# Sequence variants of a minibinder against an MTTase N-terminal domain

The target is the MTTase N-terminal domain of tRNA-2-methylthio-N(6)-dimethylallyladenosine synthase from Thermobifida fusca.

Target sequence: RTYQVRTYGCQMNVHDSERLSGLLEAAGYQRAAEGTTPDVVVFNTCAVRENADNRLYGNLGQLRPVKDANPDMQIAVGGCLAQKDRGEIIRRAPWVDVVFGTHNIGSLPALLERARV

Starting binder sequence: RRARLEAKYSKYSKAEIIRALNKNFRALIKLNEDKDNRRYMEKKRREIMSKASGKSKQEVLEALLDVMPNIHALRIVTARRDKGEAAAEALANQ

Every structure described here, and every gain, loss or lack of change, is computed rather than measured.

1. Asn70Glu changes a residue in binder helix 4 that hydrogen-bonds to target Arg86 and rests against target Ile90. Predicted affinity decreases sharply, so the starting design remains the current lead. The variant has no reliable bound structure. A carboxylate may be costly to bury against nonpolar Ile90, even with an arginine nearby.

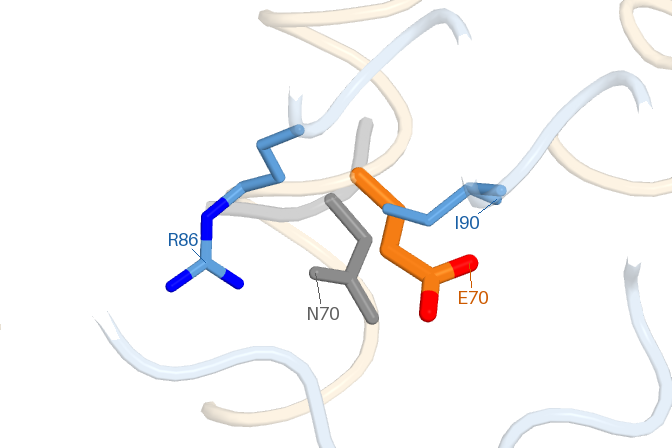
Asn70Glu is overlaid on the earlier design's pose, with the old side chain gray, the new one orange, and target Arg86 and Ile90 blue. In every panel, a dashed line is a polar contact in that particular model; the text follows the consensus of the predictions, so the two can differ.

2. Met41Trp in helix 3 is combined with Asn70Ala and Ala73Gln in helix 4. On the target, Met41 touches Pro94, Asn70 touches Arg86 and Ile90, and Ala73 touches Arg86. The result is a large predicted loss, and the mutations are dropped. No dependable complex emerges. A lost hydrogen bond or crowding could be responsible, but the three effects cannot be separated.

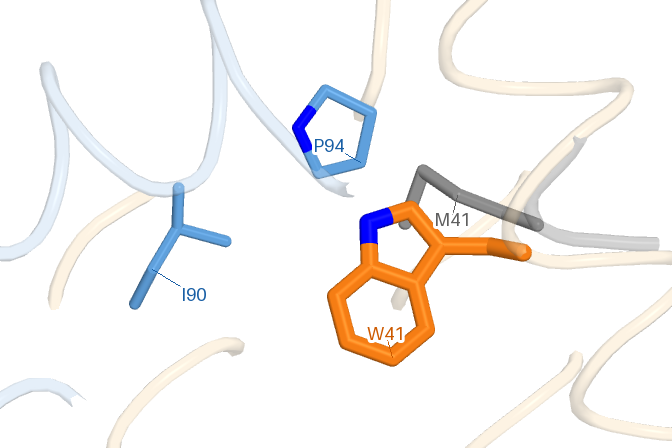
Met41Trp is overlaid on the earlier pose beside target Ile90 and Pro94.

3. Asn37Tyr and Lys51Phe both lie in helix 3. Asn37 hydrogen-bonds to the target's Arg64 and Arg91 backbone and touches its Pro94, whereas Lys51 has no stable contact. The pair is predicted to impair binding severely and is discarded. The binding mode becomes uncertain, plausibly because a bulky ring cannot reproduce the small amide's hydrogen bonds, though Lys51Phe may contribute.

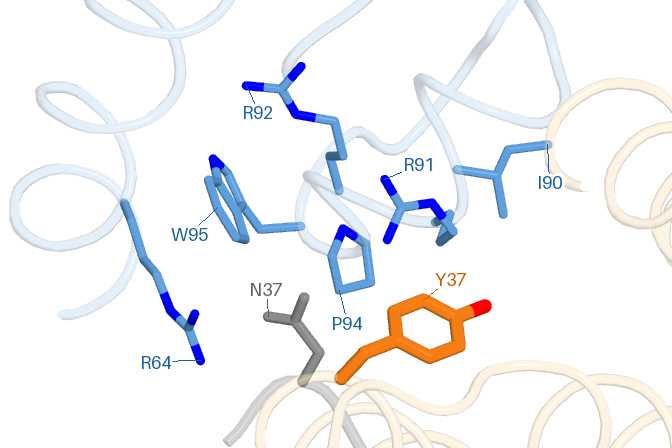
Asn37Tyr is overlaid on the earlier pose among target Arg64, Arg91 and Pro94.

4. Asn37Ile replaces the same hydrogen-bonding amide, while Asp66Asn neutralizes a helix 4 residue that forms a salt bridge with target Arg114. Predicted affinity decreases greatly, and the current lead stands. The binder cannot be placed with confidence. Isoleucine's side chain makes no hydrogen bonds, and this second loss involving Asn37 suggests that the amide matters, although neither variant isolates it.

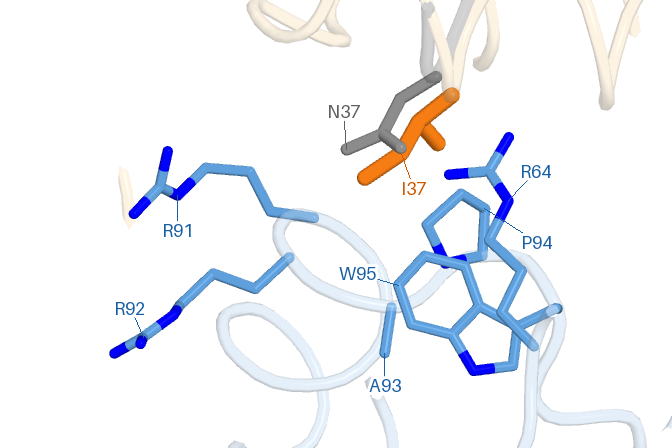
Asn37Ile is overlaid on the earlier pose among target Arg64, Arg91 and Pro94.

5. Thr78Tyr enlarges a helix 4 residue with no lasting target contact. It brings a large predicted gain, and the variant becomes the current lead. Tyr78 lies against target Arg91, probably because the ring spans a gap that threonine cannot. Helix 3 also appears better seated: binder Tyr40 and the Asp36 backbone engage target Arg64, and binder Asn37 hydrogen-bonds to the backbone of target Arg92.

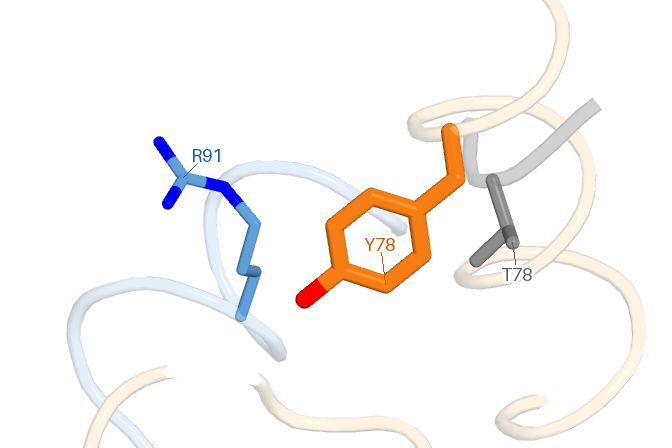
Thr78Tyr is shown with target Arg91.

6. Pro69Asp alters another helix 4 residue without a consistent partner on the target. The mutation is predicted to improve binding and is carried forward. Asp69 only grazes target Arg86, while binder Ile48 gains contact with target Val117. Removing proline may regularize the helix, and a negative charge may suit this arginine-rich surface.

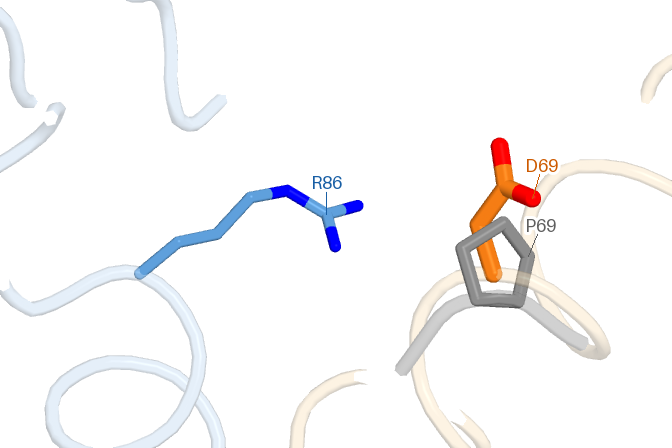
Pro69Asp is shown with target Arg86.

7. Asn32Tyr replaces a loop residue that hydrogen-bonds to the backbone of target Arg91. Predicted affinity is essentially unchanged, so the current lead is retained. Tyr32 bonds instead to the target's Ile90 backbone and covers its Ile90, Arg91 and Pro94. Binder Leu74 also reaches target Ile90, but binder Ile48 leaves target Val117, so the changes may cancel.

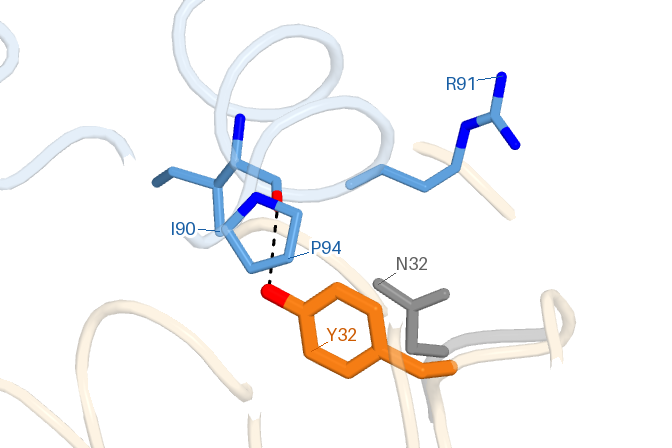
Asn32Tyr is shown with target Ile90, Arg91 and Pro94.

8. Asn32Tyr is now combined with Lys55Leu and Asp66Asn. In the current lead, Asn32 bonds to the backbone of target Arg91, loop residue Lys55 brushes target Arg116, and Asp66 pairs with target Arg114. Predicted affinity increases, and all three are kept. Tyr32 repeats its contacts from variant 7, this time without binder Ile48 leaving target Val117. Leu55 lightly touches that valine, and Asn66 gives up the salt bridge for glancing contact with target Arg114 and Ala115. Since Asn32Tyr alone is neutral, the gain seems to need at least one companion mutation.

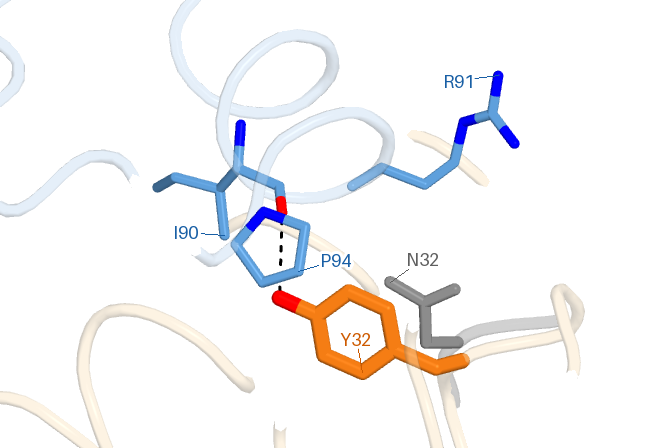
The Asn32Tyr site of this variant is shown with target Ile90, Arg91 and Pro94.

9. Met41Trp is paired with Glu59Asp in helix 4. The old residues lie against target Pro94 and Val117, respectively. The predicted effect is neutral, and neither is adopted. Trp41 keeps the proline contact, the shorter Asp59 scarcely reaches the valine, and binder Arg2 settles against target Arg114. Tryptophan apparently fits here, hinting that the loss in variant 2 owes more to its other mutations.

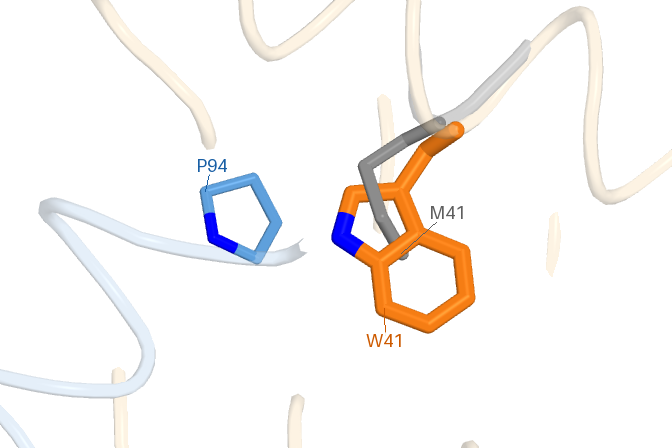
Met41Trp is shown with target Pro94.

10. Tyr78Trp enlarges the helix 4 ring that rests on target Arg91. Predicted binding stays about the same, and tyrosine is retained. Trp78 covers the same arginine, suggesting that either aromatic face serves. Elsewhere, target Arg114 loses its salt bridge with binder Glu62 but gains a backbone hydrogen bond with binder Asn66.

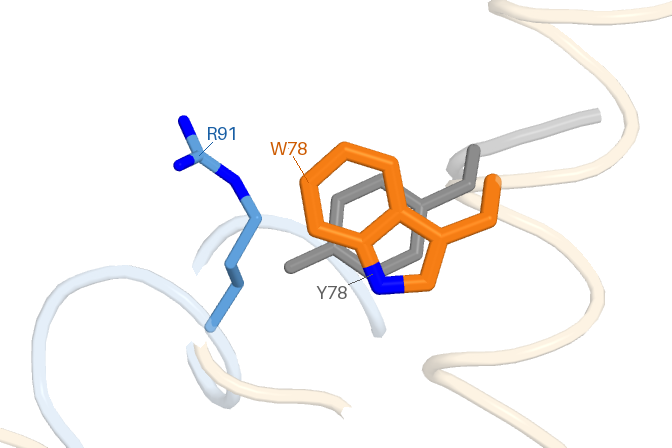
Tyr78Trp is shown with target Arg91.

11. Glu47Arg changes a helix 3 residue with no persistent contact, and Glu59Gln changes one that leans on target Val117. Together they are predicted to improve binding, and both enter the current lead. Arg47 meets target Pro71 and hydrogen-bonds to the Val117 backbone, while Gln59 only skims target Arg116 and Val117. Binder Lys51 also reaches that valine, and binder Arg2 and Asn66 engage target Arg114, although Asn37 loses its bond to target Arg92. Arginine's reach is a plausible cause, but neither mutation is tested alone.

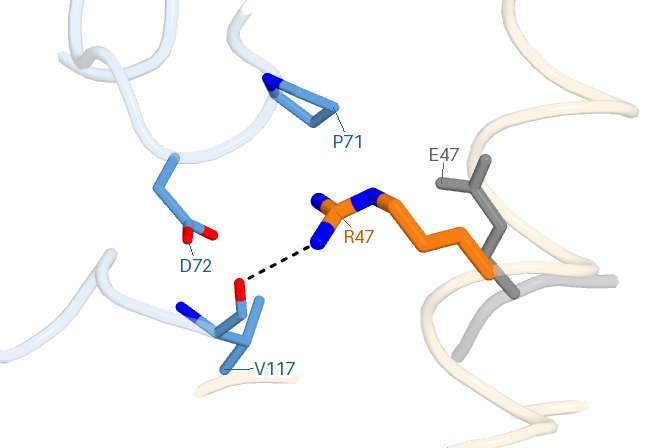
Glu47Arg is shown with target Pro71, Asp72 and Val117.

12. Arg2Lys alters a helix 1 residue that touches target Arg114 despite their like charges. There is no clear predicted gain or loss, and the current lead stands. Lys2 leaves a positive charge near that arginine, so any repulsion probably persists. Binder Asp69 gains a salt bridge to target Arg86 and Asn37 regains target Arg92, while Asn66 loses its hydrogen bond to the target.

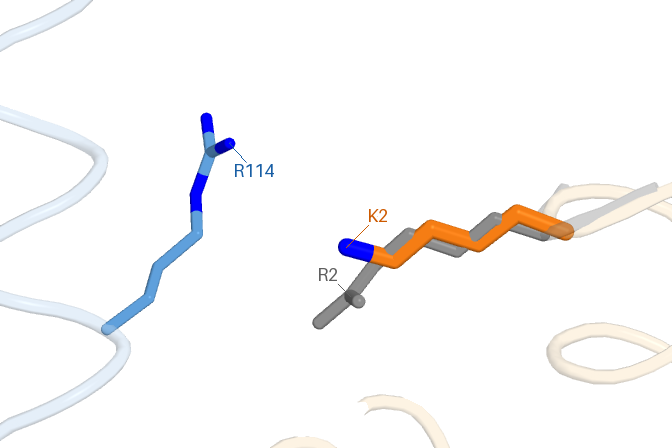
Arg2Lys is shown with target Arg114.

13. Arg2Gln removes the charge from the same position beside target Arg114. Predicted affinity again holds level, and Arg2 stays. Gln2 makes no stable contact, the shifts of variant 12 recur, and binder Glu62 loses its salt bridge. Position 2 appears to contribute little overall.

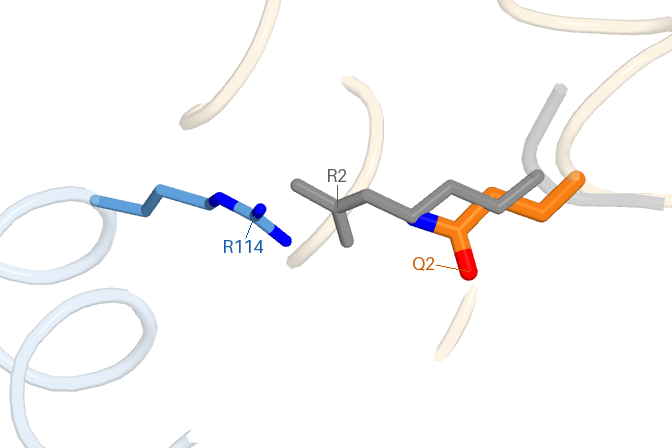
Arg2Gln is shown with target Arg114.

14. Tyr40Val shortens a helix 3 residue nestled against target Arg64, Pro94 and Trp95. It is predicted to impair binding greatly and is rejected. No convincing bound arrangement remains. Valine is probably too small to span those three residues, and this single mutation marks Tyr40 as a likely anchor.

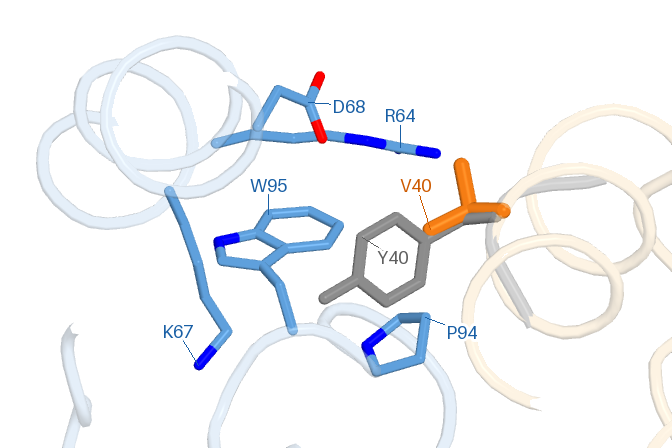
Tyr40Val is overlaid on the earlier pose among target Arg64, Pro94 and Trp95.

15. Asn70Phe changes a helix 4 residue that, in the current lead, touches only target Ile90. Predicted affinity is little altered, so asparagine is kept. Phe70 maintains that contact while binder Tyr32 loses its packing there, and binder Asn37 and Asp69 pick up target Arg92 and Arg86, respectively. Tolerance of a large ring suggests that charge, more than size, explains variant 1, though the backgrounds differ.

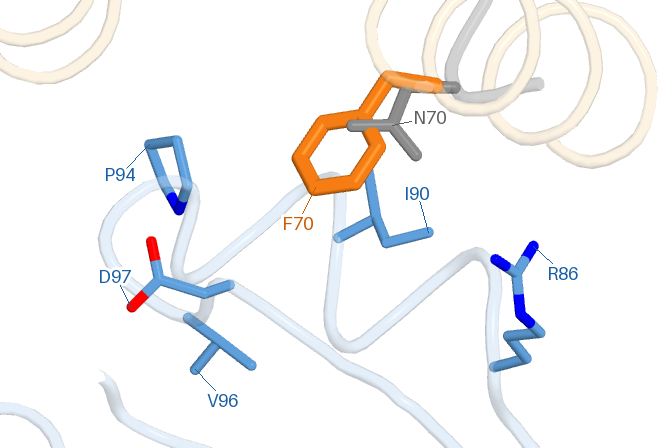
Asn70Phe is shown with target Arg86, Ile90, Pro94 and Asp97.

16. Arg47Asn in helix 3 accompanies Leu74Pro in helix 4. Arg47 contacts target Pro71 and Val117, and Leu74 sits against target Ile90 and Arg91. A large predicted loss follows, and both are discarded. Asn47 has no steady partner, and Pro74 retains only Ile90. Binder Tyr32, Asn37 and Lys51 also lose contacts, although Asp69 pairs with target Arg86. Proline may distort helix 4, but losing the arginine could matter too.

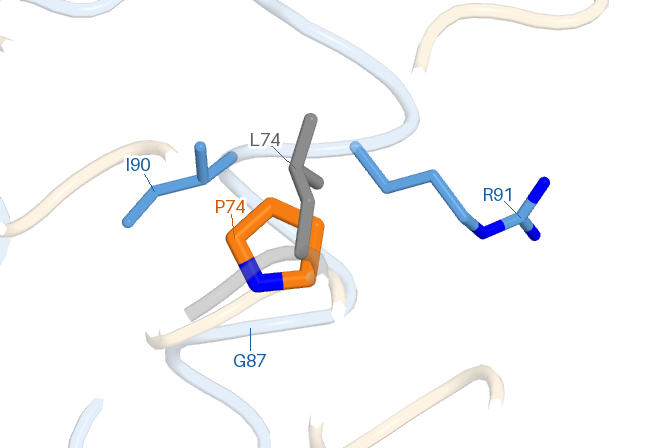
Leu74Pro is shown with target Gly87, Ile90 and Arg91.

17. Ile48Val trims a helix 3 residue that touches target Val117. Binding is predicted to remain much the same, and isoleucine stays. Val48 preserves the contact, so the extra carbon seems dispensable. A new salt bridge between binder Lys51 and target Asp72 brings no evident net benefit.

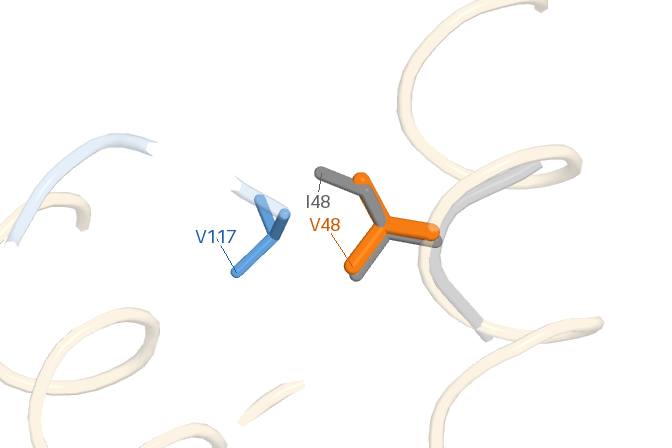
Ile48Val is shown with target Val117.

The best design overall is variant 11, which carries Asn32Tyr, Glu47Arg, Lys55Leu, Glu59Gln, Asp66Asn, Pro69Asp and Thr78Tyr. It shows a large predicted gain over the start, with a confidently modelled interface.

Final binder sequence: RRARLEAKYSKYSKAEIIRALNKNFRALIKLYEDKDNRRYMEKKRRRIMSKASGLSKQQVLEALLNVMDNIHALRIVYARRDKGEAAAEALANQ

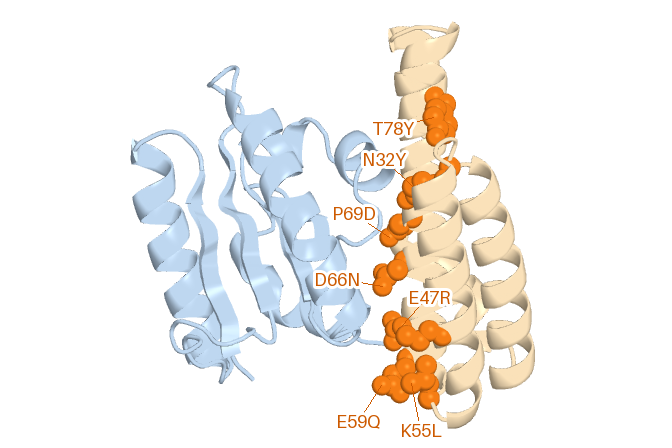
The final complex has the target in pale blue and the binder in pale orange, with side chains that differ from the start as orange spheres.

Against this target, the predictions favor aromatic and aliphatic side chains covering its Ile90, Arg91, Pro94 and Trp95. The clearest cases on the binder are Tyr40 and an aromatic ring at position 78, supported by Tyr32, Met41 and Leu74. Position 37 appears to need a small amide that hydrogen-bonds to target Arg64 and the Arg91 backbone, and aspartate is preferred to proline at position 69. Around target Val117, the predictions favor a long Arg47 and nonpolar residues at 48 and 55, although the evidence for 47 and 55 comes only from combined mutations.

Binder positions 2, 41 and 48 tolerate some variation, as does 70 with phenylalanine, and extra salt bridges do not reliably increase predicted affinity. The changes to avoid are shrinking Tyr40, placing glutamate at position 70 and, less certainly, putting a bulky or nonpolar residue at 37 or a proline at 74.